The target is a DUF6228 family protein from Pseudomonadaceae.

Target sequence: MFAIHSTESGNTLIFDDVQGDYFSVCFSSSAQSVKREVWAYTDAYGLANLFEYLASHELPWQTSEKWESIEGEFMLEATCNYRGIVNFKVSISNLGITEPWKFEGNICTELGQLPALAKSARQFFGVSAG

Starting antibody Fv, numbered sequentially along each chain: VH: QVQLQESGPGLVKPSETLSLTCTVSGFSVSDYVLHWVRQAPGKGLEWLGVIGKSGNTHYNTPFTSRLTISVDTSKNQFSLKLSSVTAADTAVYYCARSDDTTLDHWGQGTLVTVSS VL: EIVLTQSPDFQSVTPKEKVTITCRASQSVSKYLHWYQQKPDQSPKLLIKHATELVSGIPSRFSGSGSGTDFTLTINSLEAEDAATYYCQQSFNFPPTFGQGTKLEIK

Computed backbone of the complex, before any changes:
Amino acid sequence: MFAIHSTESGNTLIFDDVQGDYFSVCFSSSAQSVKREVWAYTDAYGLANLFEYLASHELPWQTSEKWESIEGEFMLEATCNYRGIVNFKVSISNLGITEPWKFEGNICTELGQLPALAKSARQFFGVSAG
Amino acid sequence: QVQLQESGPGLVKPSETLSLTCTVSGFSVSDYVLHWVRQAPGKGLEWLGVIGKSGNTHYNTPFTSRLTISVDTSKNQFSLKLSSVTAADTAVYYCARSDDTTLDHWGQGTLVTVSS
Amino acid sequence: EIVLTQSPDFQSVTPKEKVTITCRASQSVSKYLHWYQQKPDQSPKLLIKHATELVSGIPSRFSGSGSGTDFTLTINSLEAEDAATYYCQQSFNFPPTFGQGTKLEIK
């Protein structure tokens, strides 16, 4: 299990149940919980690589850094403000069903937490085996 | 209502580039993951490659140096180019769309013969 | 890459009989195995997704079972129109791979 706990609220983003190129993601807040199976096909290590890249920043950055699943059911986008507050914008959707739905939410953390998150992501998703 | 249709030359000379276009209707090429699959006469299905919603491409290992998949959103089409063809590239070529990790809609297929 | 081996390669069958086709994966693919039907001179058609889920519009005589490495497609009462080649396909790991196919013919 790999979890991002908000430093600003009770919001969580949990990654679990890795099976091949699939994993489960769940966004939870006090008001709602959204769960989806995500196909990481073609880029199974992409999220671990994203967190490793984010953790390489000792200072706030100005760009938007993201990972998205090839079918678009999950997207994670990281930005950092001048105070070192990192915002993860989370998009989860199911568009291929009879009653489609979309969700967007946010989870904040701090720049100083990124090394621990990168370590946890690497342990959960793995890294490309050279 | 969802339809895919392959088009292109049925005959290609060895060493030249095979070029095919898939025209889609009932959905936008930018909203789905799009695949090319081929089937040599009397043989099974061979997956060639994919283009994702953001235009990212991934190719099966034997084709990484020869295959290009691209999309034209203004025409609602996506295409395949396979360079340096030989007789071994003679096949029926299918375009397909994926939904929920499966290839749920396929084109009719088009036979491409590589011959002098 | 994951190799899918189907059995049998070919089977001549009588209408109304029960038919089973197997697919064995070289490693576990969990539930991420799918079945396609390809009638002569036609494109493949998705029958079963995720090992057991019958696709909308597919006759209920078709069913799928299994998980991990061993999977079965069953046609409970064969119809003449079921004469086709059947393929399994895994989506568990890149690249997607297909089994070699099982051809059913009507006696």

Every structure and binding effect described here is computed, not measured.

Do light Tyr32→His, Ser91→Trp and Phe92→Leu do anything to binding? Tyr32 contacts target Tyr22 and Glu37, Ser91 hydrogen-bonds to target Tyr22 and Trp39, and Phe92 lies along target Gln19 to Asp21.

Prediction: Yes, they weaken it, so the starting antibody remains the working design. No reliable pose emerges. Tryptophan may crowd the target's aromatic rings, though any of the three could be responsible.

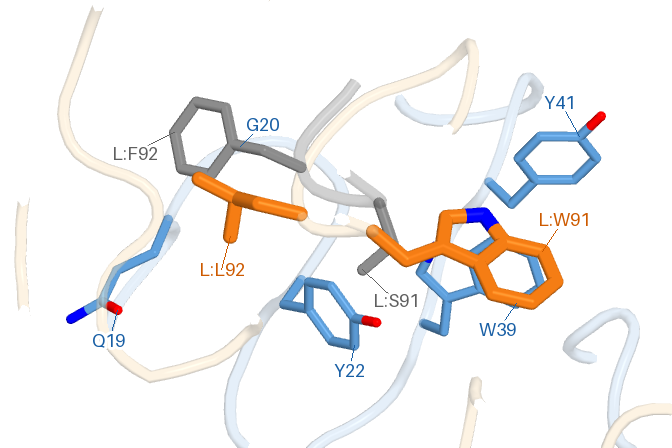
Light Phe92→Leu and Ser91→Trp (old side chains gray, new orange) beside target Gln19, Tyr22 and Trp39 (blue). In every panel, a dashed line is a polar contact in that particular model; the description keeps to bonds found in a majority of the models.

How would you characterise heavy Lys53→Tyr and His58→Met with light Phe94→Ser? Lys53 contacts target Glu71, His58 hydrogen-bonds to target Thr42, and Phe94 rests against target Tyr41 and Thr42.

Prediction: Unfavourable; binding suffers. The complex is uncertain, but serine probably cannot replace the packing surface of a phenyl ring.

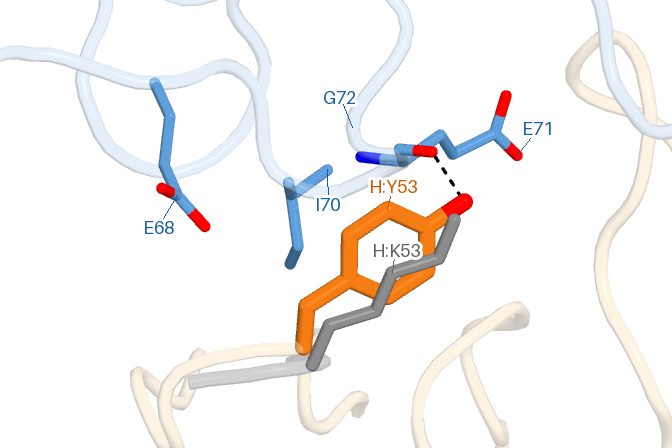
Heavy Lys53→Tyr near target Glu68, Ile70 and Glu71.

Which direction does binding move with light Ser91→Gly, Phe94→Ile and Pro96→Gly? Ser91 meets target Tyr22 and Trp39, while the other two lean on target Tyr41.

Prediction: Sharply downward. The antibody cannot be placed with confidence. Two glycines may loosen its CDR-L3 loop while removing side-chain contacts.

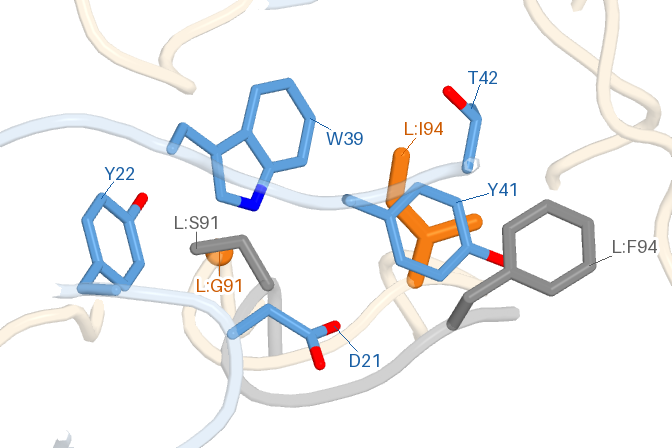
Light Phe94→Ile and Ser91→Gly with target Tyr22, Trp39 and Tyr41.

Does heavy Asp100→Lys with light Ser91→Ala and Phe94→Ile change binding at all? Asp100 grazes target Glu71, Ser91 hydrogen-bonds to target Tyr22, and Phe94 contacts target Tyr41.

Prediction: Yes, it weakens it. The new contacts are unresolved, but losing the serine hydroxyl and the aromatic ring is plausibly costly.

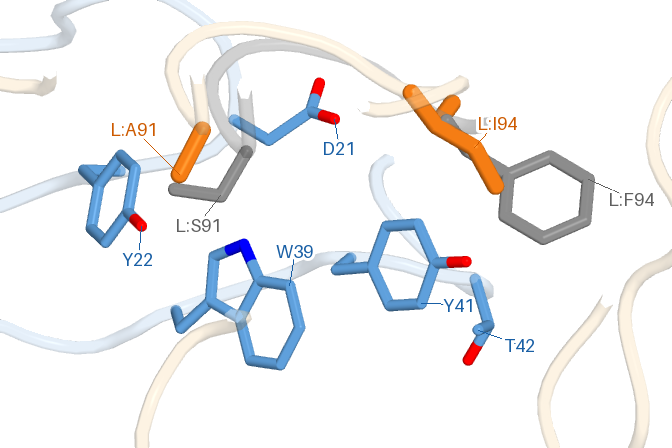
Light Phe94→Ile and Ser91→Ala with target Tyr22, Trp39 and Tyr41.

What is the effect of heavy Asp99→Glu with light Ser30→Tyr and Tyr32→Phe? Asp99 brushes target Glu71 and Gly96, while Ser30 and Tyr32 hydrogen-bond to target Gln19 and Glu37 respectively.

Prediction: Unfavourable; binding declines. No dependable structure results. Phenylalanine lacks tyrosine's hydroxyl, so a lost bond to Glu37 may contribute.

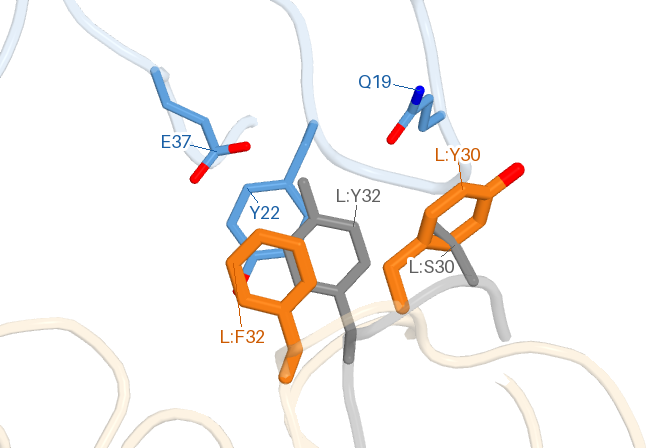
Light Tyr32→Phe and Ser30→Tyr beside target Gln19, Tyr22 and Glu37.

Which way does binding move with heavy Lys53→Leu? The lysine lies against target Glu71 and hydrogen-bonds to its backbone.

Prediction: Upward, and this variant becomes the working design. Leucine keeps the packing without the hydrogen bond. A less flexible, uncharged side chain may cost less to immobilise and shield from water, even beside a glutamate.

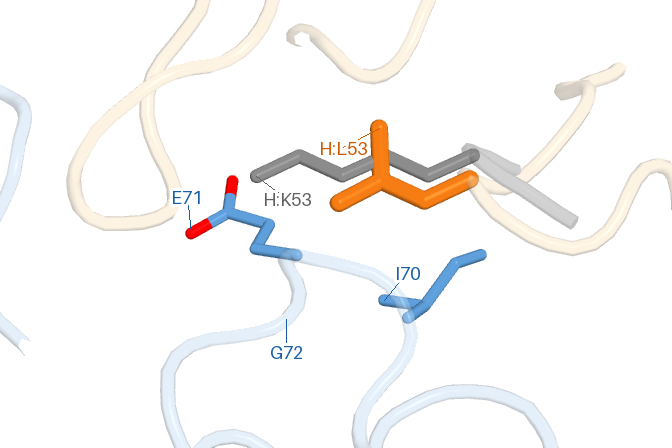
Heavy Lys53→Leu beside target Ile70, Glu71 and Gly72.

Do light Ser91→Asp and Pro96→Leu do anything to binding? Ser91 hydrogen-bonds to target Tyr22 and Trp39, and Pro96 sits against target Tyr41.

Prediction: Yes, they weaken it greatly. The pose is unsettled, but burying aspartate's charge among aromatic rings is a likely penalty.

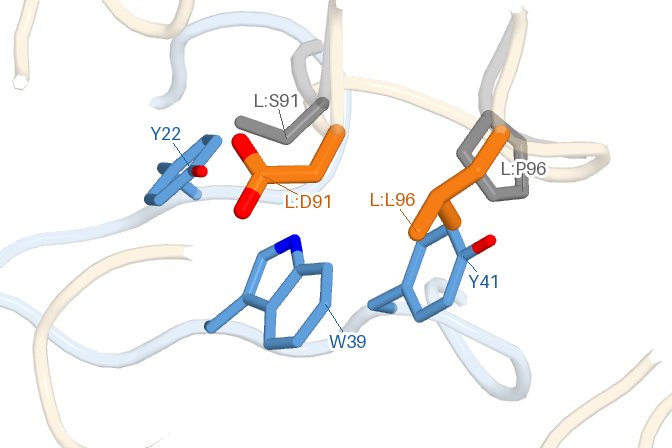
Light Ser91→Asp and Pro96→Leu, overlaid on the earlier pose, with target Tyr22, Trp39 and Tyr41.

How would you characterise heavy Gly52→Met with light Pro96→Glu? Gly52 only just reaches target Ile70, and Pro96 contacts target Tyr41.

Prediction: Very unfavourable; binding suffers badly. No convincing complex forms in the model. Methionine may not fit where glycine sits, and glutamate may bury an unpaired charge.

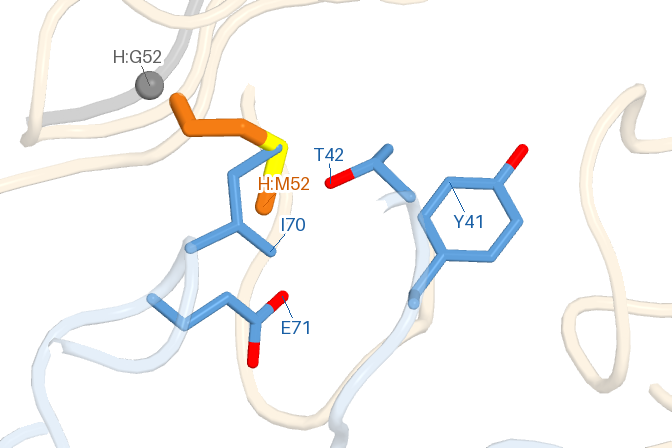
Heavy Gly52→Met, overlaid on the earlier pose, near target Tyr41 and Ile70.

Where does binding go with heavy Leu53→His and Ser54→Met plus light Phe94→Leu? Leu53 rests on target Glu71, Ser54 skims target Glu68, and Phe94 lies against target Tyr41 and Thr42.

Prediction: Steeply downward. With no trustworthy pose the cause is unclear, though disturbed packing at heavy 53 and light 94 could contribute.

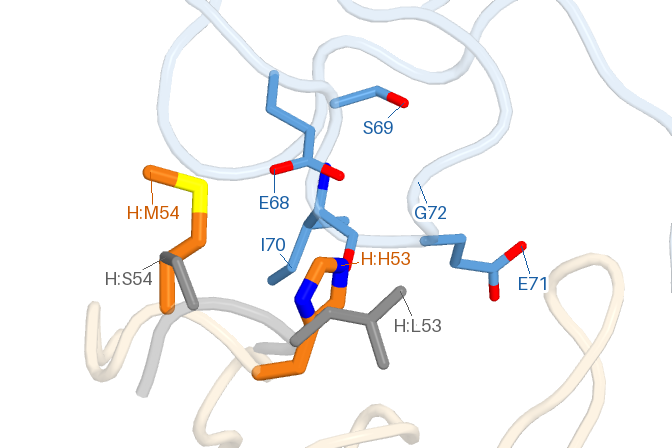
Heavy Leu53→His and Ser54→Met near target Glu68 and Glu71.

Does heavy His58→Asn with light Asn93→Ser and Phe94→Tyr affect binding? His58 hydrogen-bonds to target Thr42 and Asn93 to target Asp21, while Phe94 contacts target Asp21, Tyr41 and Thr42.

Prediction: Yes, it weakens it severely. The geometry is uncertain. Tyrosine's extra hydroxyl may fit poorly at light 94, but its effect is not isolated.

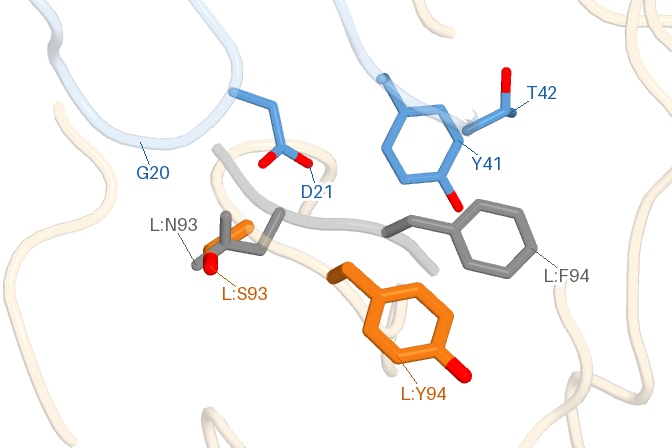
Light Phe94→Tyr and Asn93→Ser beside target Asp21, Tyr41 and Thr42.

What is the effect of heavy Thr101→His with light Pro96→Leu? Thr101 lies against target Tyr22 and Trp39, hydrogen-bonding to Tyr22 and, through its backbone, to target Glu71. Pro96 contacts target Tyr41.

Prediction: Favourable; binding improves, and both substitutions join the working design. His101 trades the Tyr22 hydrogen bond for one to target Glu73 and keeps the other contacts. Leu96 nestles against Trp39 and Tyr41, and its backbone bonds to Tyr41. Either substitution could supply the gain. Leucine's acceptance here suggests that light Asp91 is the problem in the earlier pairing.

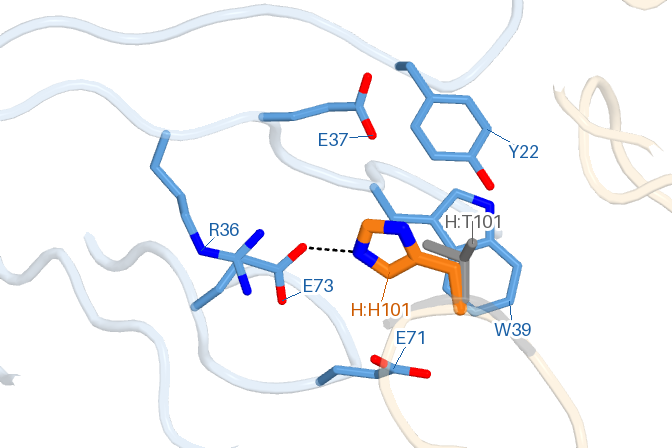
Heavy Thr101→His among target Tyr22, Trp39, Glu71 and Glu73.

Which direction does binding move with light Ser91→Trp alone? The serine hydrogen-bonds to target Tyr22 and sits against target Trp39, to which its backbone also bonds.

Prediction: Far downward. No reliable pose is found, and here a single substitution is responsible. The site probably needs serine's small size, its hydroxyl, or both.

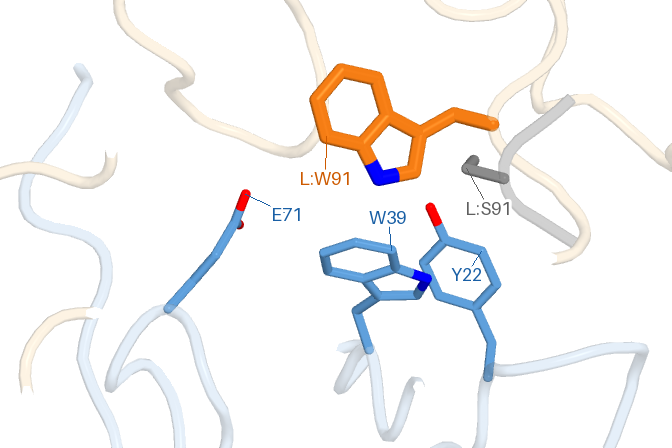
Light Ser91→Trp with target Tyr22, Trp39 and Glu71.

Do heavy Asp100→His and light Leu96→Lys do anything to binding? The backbone of Asp100 bonds to target Glu71, and Leu96 contacts target Trp39 and Tyr41.

Prediction: Yes, they weaken it. Those contacts persist, His100 adds a hydrogen bond to target Asn94 and packing against target Gly96, and a close approach of like charges between heavy Asp99 and target Glu71 disappears. The contacts therefore do not explain the loss. Lysine's charge may be costly to bury.

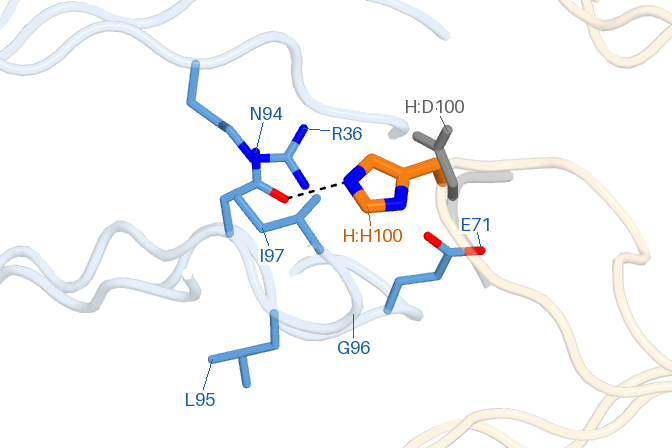
Heavy Asp100→His near target Glu71, Asn94 and Gly96.

How would you characterise heavy Ser54→His with light Ser30→Asn and Tyr32→Leu? The serines lightly touch target Glu68 and Gln19 respectively, while Tyr32 engages target Tyr22 and Glu37.

Prediction: Strongly unfavourable; binding suffers. The new contacts cannot be established, but leucine offers neither tyrosine's ring nor its hydroxyl, a plausible source of the loss.

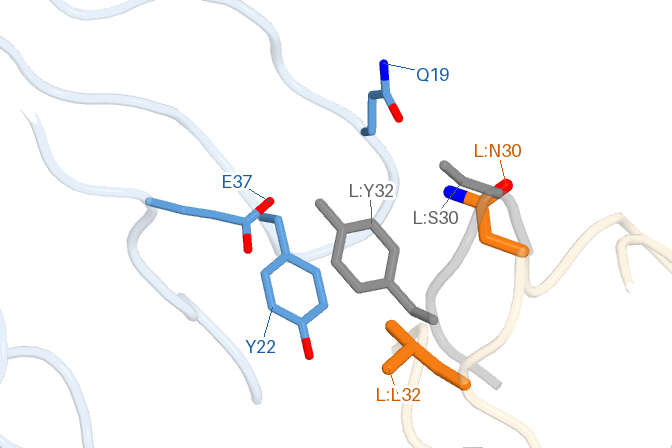
Light Tyr32→Leu and Ser30→Asn beside target Gln19, Tyr22 and Glu37.

Which way does binding move with light Ser30→Asn, Phe92→Met and Pro95→Tyr? Ser30 grazes target Gln19, Phe92 covers target Gln19 and Gly20, and Pro95 brushes target Tyr41.

Prediction: Sharply downward. The model settles on no clear pose. Replacing proline may reshape CDR-L3, and methionine may cover the surface less well than a flat ring.

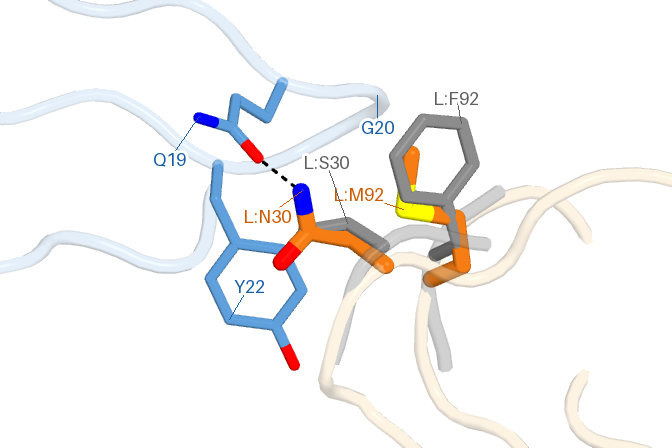
Light Phe92→Met and Ser30→Asn near target Gln19 and Gly20.

Do heavy Ser54→Asp and His58→Asn with light Asn93→Thr change binding at all? Ser54 skims target Glu68, His58 hydrogen-bonds to target Thr42, and Asn93 to target Asp21.

Prediction: Not really; the effect is about neutral, and the working design stays. Asp54 makes no lasting contact, Asn58 keeps both the bond and the packing with Thr42, and Thr93 only brushes target Asp21 and Tyr41. The hydrogen bond from light 93 appears dispensable, unless the effects cancel.

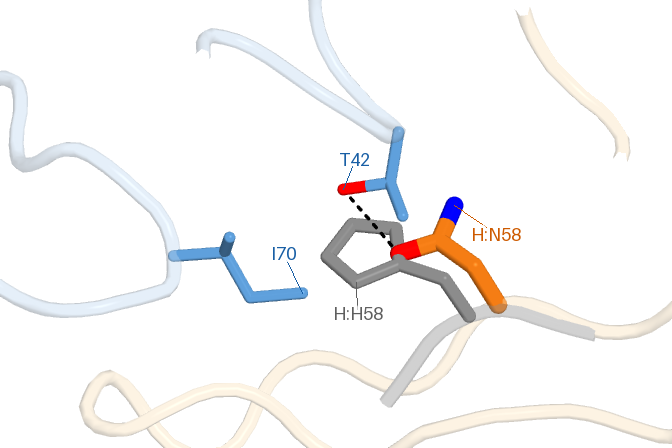
Heavy His58→Asn beside target Thr42 and Ile70.

What is the effect of heavy His58→Asn and Asp100→Ser with light Leu96→Gly? His58 bonds to target Thr42, the backbone of Asp100 bonds to target Glu71, and Leu96 lies against target Trp39 and Tyr41.

Prediction: Favourable; binding improves, and all three are kept. Asn58 touches Thr42 without a hydrogen bond, Ser100 retains the backbone bond, and Gly96 keeps only its backbone bond to Tyr41. These reduced contacts do not explain the gain. Removing a negative charge near Glu71 may help, but no variant tests that alone.

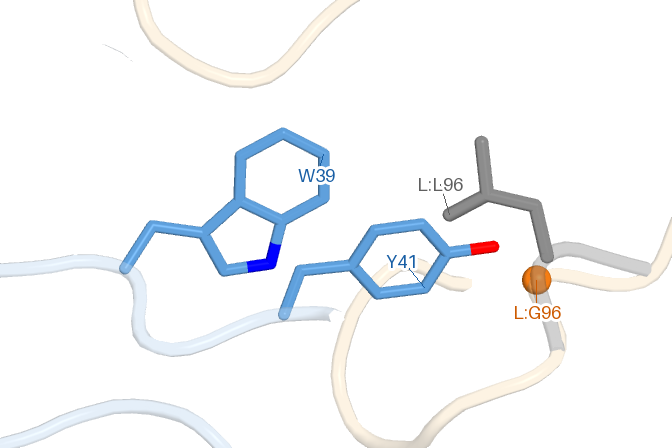
Light Leu96→Gly beside target Trp39 and Tyr41.

This variant is the best overall and is predicted to bind far better than the start. Relative to that antibody, it carries heavy Lys53→Leu, His58→Asn, Asp100→Ser and Thr101→His, plus light Pro96→Gly.

Final sequences: VH: QVQLQESGPGLVKPSETLSLTCTVSGFSVSDYVLHWVRQAPGKGLEWLGVIGLSGNTNYNTPFTSRLTISVDTSKNQFSLKLSSVTAADTAVYYCARSDSHTLDHWGQGTLVTVSS VL: EIVLTQSPDFQSVTPKEKVTITCRASQSVSKYLHWYQQKPDQSPKLLIKHATELVSGIPSRFSGSGSGTDFTLTINSLEAEDAATYYCQQSFNFPGTFGQGTKLEIK

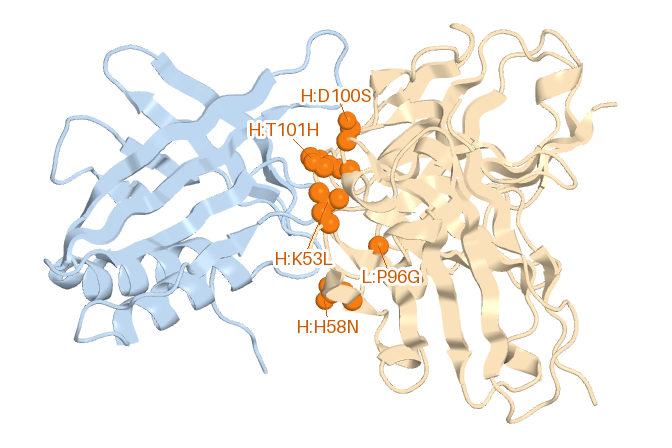
The final complex, with the target pale blue, the binder pale orange and side chains that differ from the start as orange spheres.

The predictions favour a binder that fits closely around target Tyr22, Trp39 and Tyr41. On the light chain, that means a small hydroxyl-bearing serine at 91, tyrosine at 32 and lysine at 31 to engage target Glu37, and phenylalanines at 92 and 94 for packing. Of these, only Ser91 is tested alone, and Lys31 is supported only by its modelled salt bridge. Light 96 accepts proline, leucine or glycine in suitable combinations.

On the heavy chain, the predictions favour nonpolar packing against target Ile70 and Glu71 from Val33, Val50 and Leu53, the last being the only gain traced to one substitution. Ser98 and the backbones of Ser100 and His101 hydrogen-bond to target Glu71, while the polar ring of His101 links the aromatic patch to target Glu73. Heavy 58 can meet target Thr42 with histidine or asparagine.

The clearest thing to avoid is bulk at light 91. Combined substitutions also argue, less directly, against charge at light 91 or 96, against replacing the aromatic residues at light 32, 92 and 94, and against large side chains at heavy Gly52 or light Pro95.